# Mutating a minibinder against an SHSP domain-containing protein

The target is an SHSP domain-containing protein from Candidatus Magasanikbacteria.

Target sequence: MFTNNQSVFLSDNVPMEEGIELAAQLAPSGARHESEGQLSIDVAQTAEELIIVATMAGATPDKVELHLHNDVLTIRGERATPIPNGAEHFYEECYWGKFSRTIVLPTDVAPEFAKAEYRNGVLTVRLPKKQADNKIPIFVVEE

Starting binder: PDYVEEEFENPDPDGAPARYTVKSPGENNPIDVLLEPLTRARVRVPRDAEDPDDVEVEREPLPQ

Every structure and binding outcome here is computed rather than measured.

## Round 1: L35→A and V57→M

The binder bearing L35→A and V57→M is predicted to fall far short of the starting design, our first baseline. Binder L35 only grazes target P106, while binder V57 rests against target V104. The variant has no reliable pose, so its contacts are unknown. Long, flexible methionine may fit poorly where compact valine sat, but either mutation could be responsible.

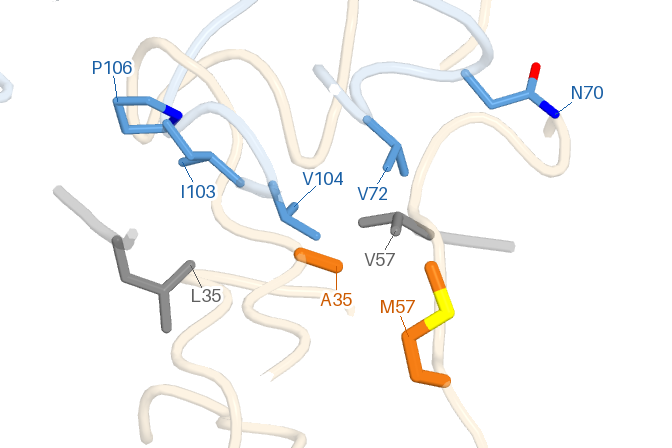
V57→M and L35→A are overlaid on the earlier pose near target V72, V104 and P106, with old side chains gray, new ones orange and target residues blue. Here and below, any dashes link polar atoms that lie close in one sampled model; the text follows the consensus of the predictions, so the two can differ.

## Round 2: D32→I and V33→Y

With D32→I and V33→Y, the binder is expected to hold the target far less firmly. Binder D32 forms a salt bridge with target R101 and pairs its backbone with target T102 and V104, joining strand to strand. Binder V33 lies against target V104. The variant cannot be placed confidently. Isoleucine cannot form the salt bridge, and tyrosine may crowd the paired strands.

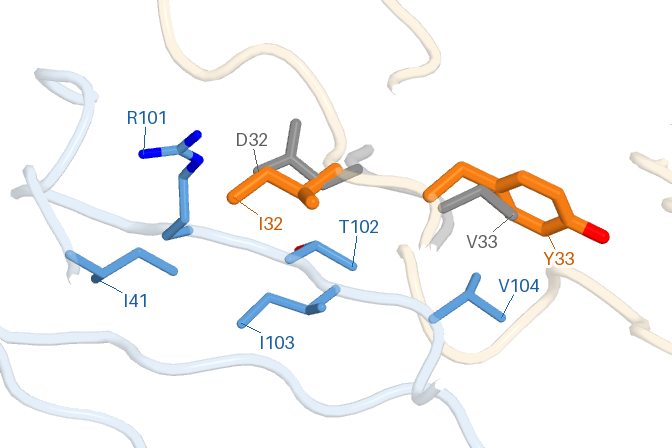
D32→I and V33→Y are overlaid on the earlier pose beside target R101, T102 and V104.

## Round 3: E36→D and D51→S

For predicted binding, E36→D with D51→S is very harmful. Both are loop positions: binder E36 hydrogen-bonds to target Q45 and leans on P106, whereas binder D51 merely brushes target R76. No dependable pose emerges. Aspartate, a carbon shorter than glutamate, might fail to reach Q45.

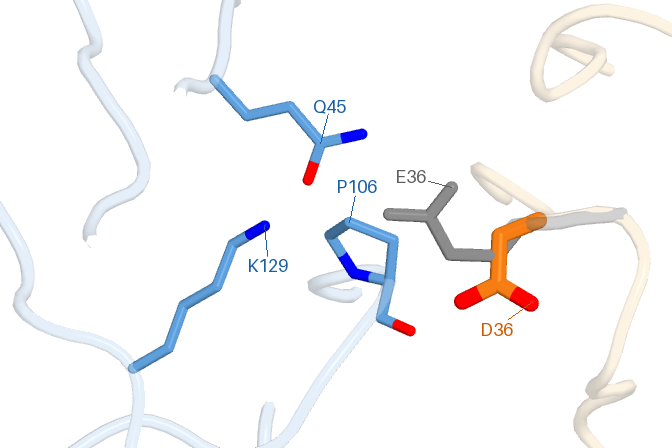
E36→D is overlaid on the earlier pose near target Q45, P106 and K129.

## Round 4: V33→N and E36→H

When V33→N and E36→H enter the baseline, predicted binding declines sharply. Binder N33 still touches target V104, but sets a polar amide against a nonpolar side chain. Binder H36 stays against target P106 and loses the hydrogen bond to Q45. Either change could outweigh a new contact between binder D53 and target H67.

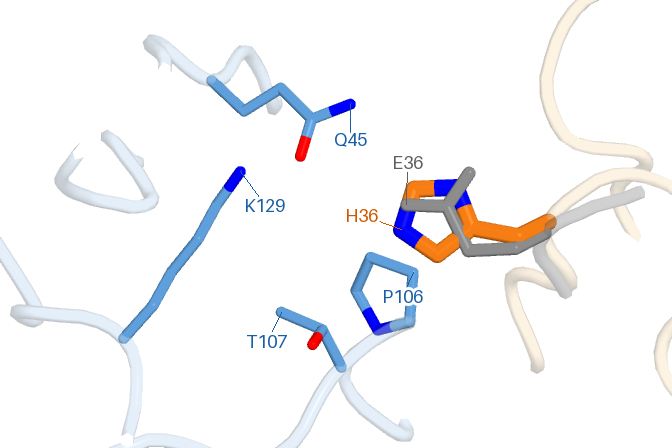
E36→H is shown with target Q45, P106 and T107.

## Round 5: N28→D and R59→S

The binder bearing N28→D and R59→S is predicted to underperform the baseline. From its strand, binder R59 forms salt bridges with target D71 and D108 and hydrogen-bonds to the backbone of L105. Serine makes no lasting contact. In the binder's loop, D28 gains a hydrogen bond to the backbone of target E36 but brings like charges together, so both mutations may carry a cost.

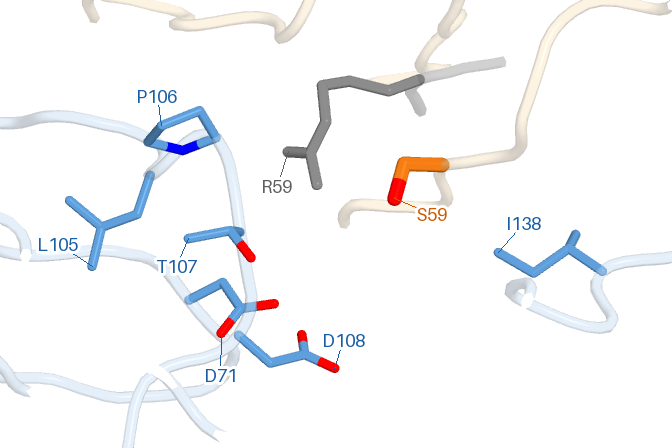
R59→S is shown with target D71, L105 and D108.

## Round 6: D32→E and L34→F

With D32→E and L34→F, the modelled binder holds the target about as firmly. Binder E32 preserves the backbone pairing and the salt bridge to target R101. Binder F34, like leucine, covers the hydrophobic patch of target V43, I103 and P106. Conserving the chemistry at each site probably explains the tolerance. The starting design remains the baseline.

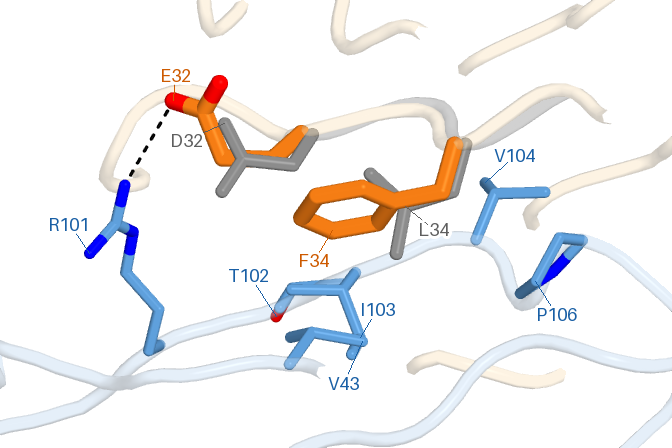
L34→F and D32→E appear beside target V43, R101, I103 and P106.

## Round 7: N29→E and V57→I

For computed binding, N29→E with V57→I is strongly harmful. Binder loop residue N29 hydrogen-bonds to target G37 and S100. Glutamate loses these bonds and lies against target E36, G37 and Q38, perhaps because its side chain cannot donate a hydrogen bond as an amide can. Binder I57 keeps valine's contact with target V104, though its extra bulk may also matter.

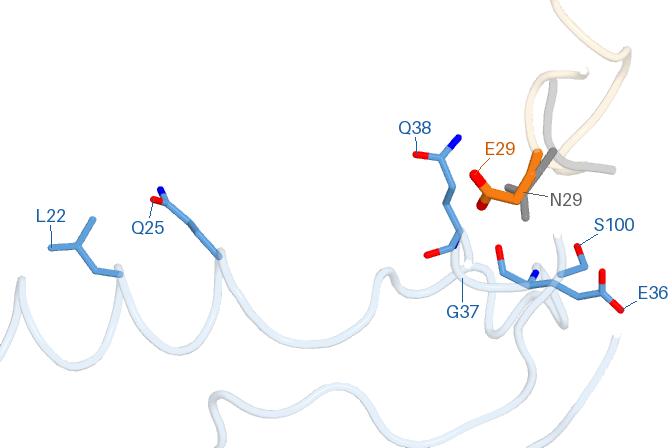
N29→E is shown with target E36, G37, Q38 and S100.

## Round 8: L34→F and E36→Q

When L34→F and E36→Q are introduced, predicted binding improves, and this variant becomes the baseline. Binder F34 occupies leucine's patch, and binder Q36 keeps glutamate's contacts with target Q45 and P106. Elsewhere, binder N29 loses its bond to the backbone of target S100, and binder D32 leaves target I103.

The contacts do not explain the gain. A larger ring may cover the patch more fully, and a neutral amide may be easier to shield from water than a charge. F34 brought no net gain alongside E32, which hints at a role for Q36 without isolating it.

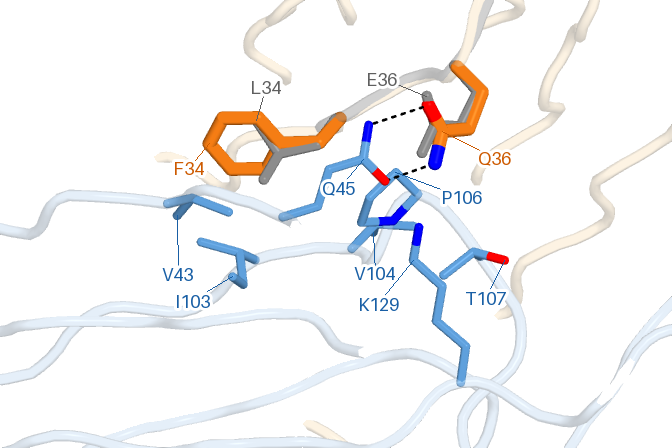
L34→F and E36→Q appear near target V43, Q45, I103 and P106, with the old binder overlaid on the new pose.

## Round 9: N29→V and F34→L

The binder bearing N29→V and F34→L is predicted to trail the baseline. Binder V29 touches target E36, Q38 and R101, but gives up asparagine's hydrogen bonds to target E36, G37 and S100. Binder L34 keeps the same partners as phenylalanine. The lost polar bonds are a plausible cause, possibly together with the smaller side chain at 34.

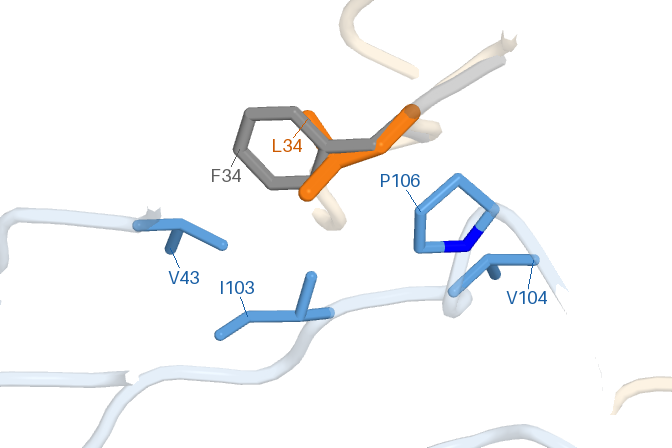
F34→L is shown with target V43, I103 and P106.

## Round 10: E27→K and R59→L

With E27→K and R59→L, the binder is expected to grip less firmly. In the binder's loop, K27 loses glutamate's hydrogen bond to target S35. Binder L59 only skims target D71 and L105, without arginine's salt bridges or its bonds to the backbone of target L105 and T107. A hydrophobic side chain seems a poor match for this acidic site.

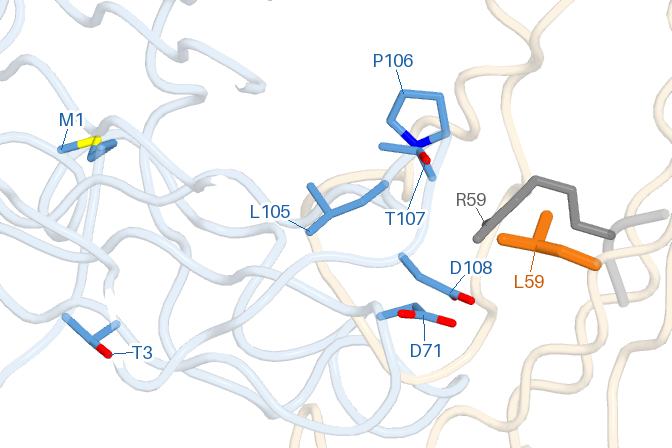
R59→L is shown with target D71, L105, T107 and D108.

## Round 11: P30→S and R59→V

For predicted binding, P30→S with R59→V is very damaging, and no trustworthy pose results. Binder P30 has only glancing contact with target Q38 and T102, but its ring may stiffen the loop leading into the paired strand. Valine at 59 lacks the charge and reach to engage target D71 and D108.

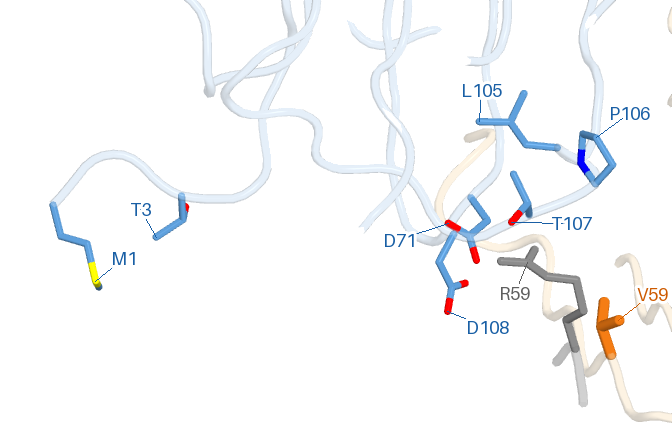
R59→V appears near target D71, P106 and D108.

## Round 12: Q36→L and R59→V

When Q36→L and R59→V enter the baseline, computed binding declines and the binder shifts position. Binder L36 still meets target P106 but cannot hydrogen-bond to Q45, and binder V59 keeps none of arginine's contacts. The drop is smaller than in round 11, suggesting that the mutation accompanying R59→V also matters.

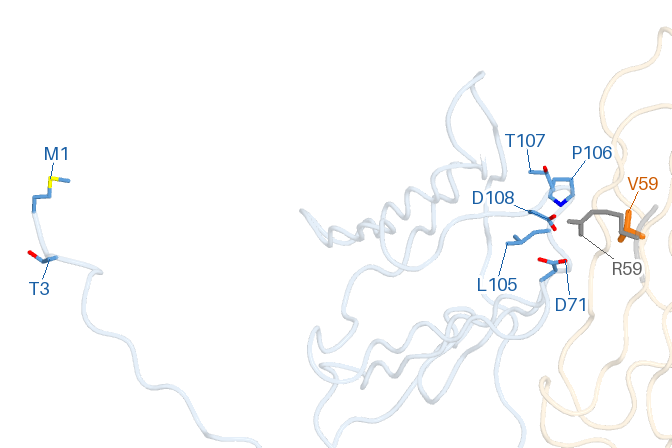
R59→V is shown with target D71, L105, T107 and D108.

## Round 13: D32→L and F34→L

The binder bearing D32→L and F34→L is predicted to underperform the baseline. The pose moves, although the backbone pairing survives and binder L34 stays on its patch. Binder L32 trades the salt bridge with target R101 for nonpolar contact with I41 and I103. Since glutamate was tolerated in round 6, a negative charge here appears useful.

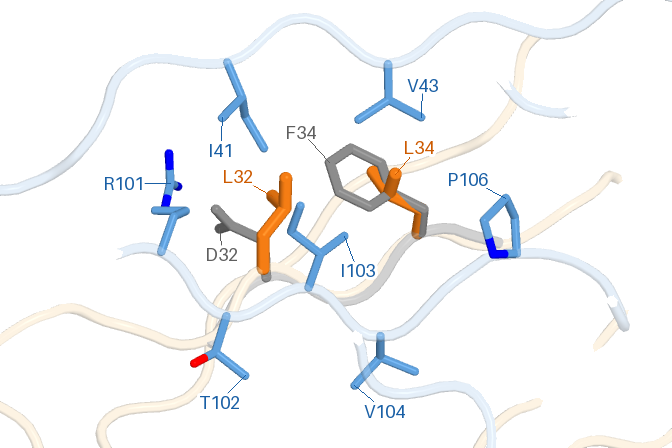
F34→L and D32→L appear near target I41, V43, R101 and I103, with the old binder overlaid on the new pose.

## Round 14: L35→I and R59→A

With L35→I and R59→A, the modelled binder holds the target much less firmly. Binder I35, like leucine, hardly reaches target P106, while A59 loses the whole arginine network. The pose shifts, and binder P52, D53 and V55 part from target T74, H69 and V72, respectively. Arginine may therefore help seat this side of the binder.

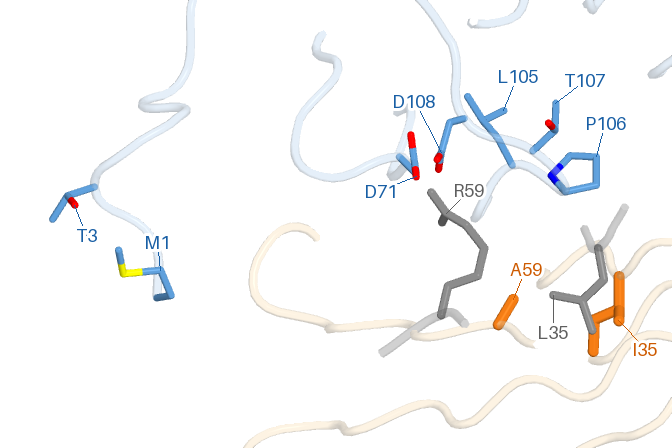
R59→A and L35→I are shown with target D71, P106 and D108.

## Round 15: V33→E and D53→I

For predicted binding, V33→E with D53→I is severely harmful. In the baseline, binder V33 meets target V104, and binder loop residue D53 hydrogen-bonds to target H67 and rests on H69. The variant's pose is uncertain. It may suffer from a charge at a nonpolar contact, the loss of a polar partner for the histidines, or both.

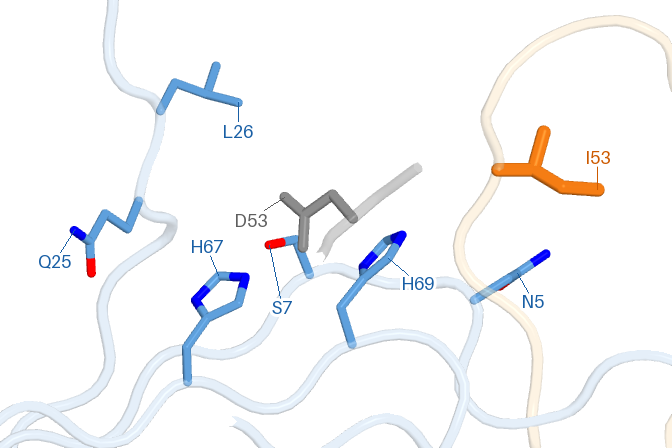
D53→I is overlaid on the earlier pose near target H67 and H69.

## Round 16: R19→K and E27→K

When R19→K and E27→K are introduced, predicted binding improves, and both join the baseline. On its strand, binder K19 remains near the like charge of target R101. Binder K27 gives up the bond to target S35 and just brushes R32. Binder N29 gains a hydrogen bond to target E36 while leaving G37 and Q38, and binder P52 settles against target T102.

These contacts offer no clear explanation. E27→K also appeared in round 10, where losing R59 may have masked its effect: a pair's outcome need not apply to each member.

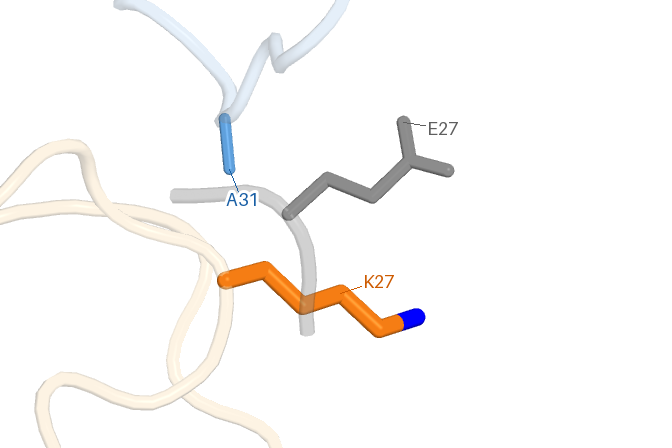
E27→K appears near target A31, with the old binder overlaid on the new pose.

## Round 17: L35→M and Q36→L

The binder bearing L35→M and Q36→L is predicted to fall below the baseline. Binder M35 remains marginal, scarcely touching target P106. As in round 12, binder L36 keeps contact with target P106 but loses the hydrogen bond to Q45. This time R59 is intact, which strengthens the inference that this bond matters.

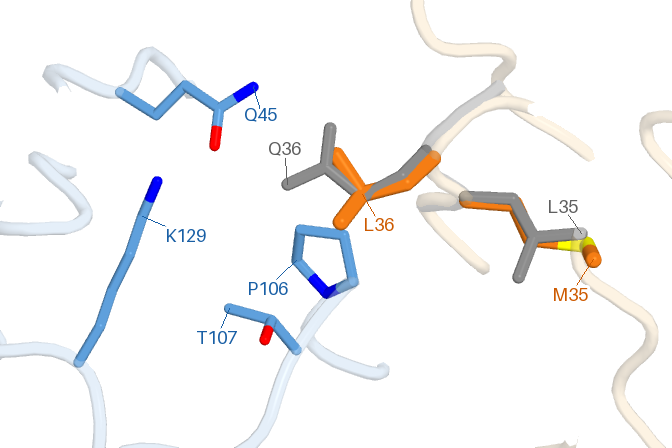
Q36→L and L35→M are shown with target Q45 and P106.

## Round 18: F34→T and E50→D

With F34→T and E50→D, the binder is expected to hold on far more weakly. Binder T34 retains target P106 but loses V43, I103 and the backbone bond to V104, and binder Q36 also loses its contacts. Binder loop position 50 only grazes the target before and after. Threonine is probably too small and polar to secure the strand on the hydrophobic patch.

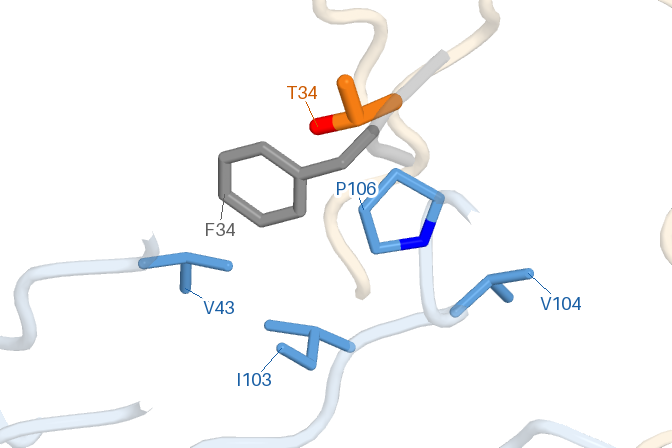
F34→T is shown with target V43, I103, V104 and P106.

## Round 19: V33→L and D51→Q

For computed binding, V33→L with D51→Q is harmful. Binder L33 still meets target V104, while binder Q51 loses aspartate's faint contact with target P28 and S29. The binder loop at N28 and N29 gains hydrogen bonds, but binder Q36 loses its bond to target Q45 and binder V55 leaves target V72. Leucine may subtly disturb the strand's fit, though the cause is unresolved.

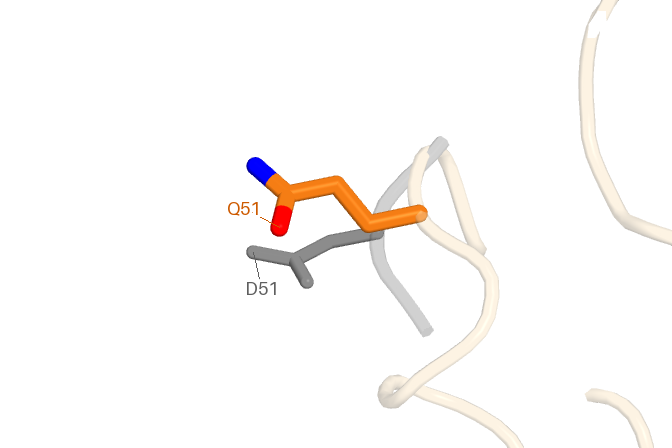
D51→Q is shown with the old binder overlaid on the new pose and no target residue close enough to draw.

## The final design

The best design is that of round 16, which carries R19→K, E27→K, L34→F and E36→Q. It has a confidently modelled interface and is predicted to bind better than the start.

Final binder: PDYVEEEFENPDPDGAPAKYTVKSPGKNNPIDVFLQPLTRARVRVPRDAEDPDDVEVEREPLPQ

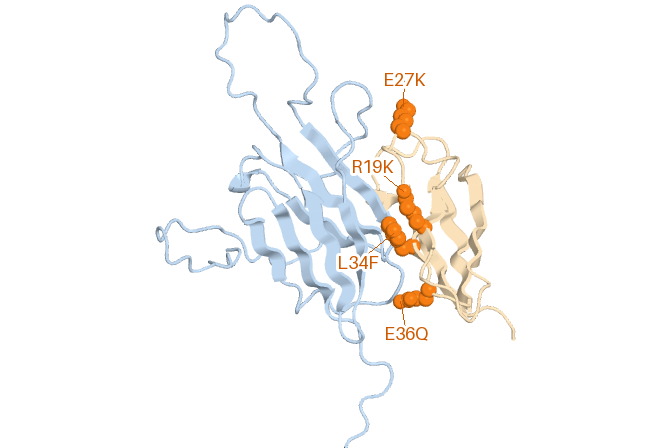
The final complex shows the target in pale blue and the binder in pale orange, with mutated side chains as orange spheres.

## What this target wants from a binder

The predictions favor a binder strand, through positions 32 to 34, that pairs its backbone with target T102 and V104. Along it, they favor an acid at 32 for target R101, a compact valine at 33 against target V104, and a large hydrophobic residue at 34, phenylalanine or leucine, over target V43, I103 and P106.

Around this strand, they favor arginine at 59 for target D71, D108 and the nearby backbone, glutamine at 36 to reach target Q45, and asparagine at 29 to bond with target S100. The best binder also keeps V57 against target V104 and D53 beside target H67 and H69. Its lysines at 19 and 27 help as a pair, for unclear reasons.

Because mutations came in pairs, each single-position preference is an inference. With that caution, the predictions argue against replacing R59 or N29, removing the charge at 32, putting polar residues at 33 or 34, and using a side chain at 36 that loses the hydrogen bond to target Q45.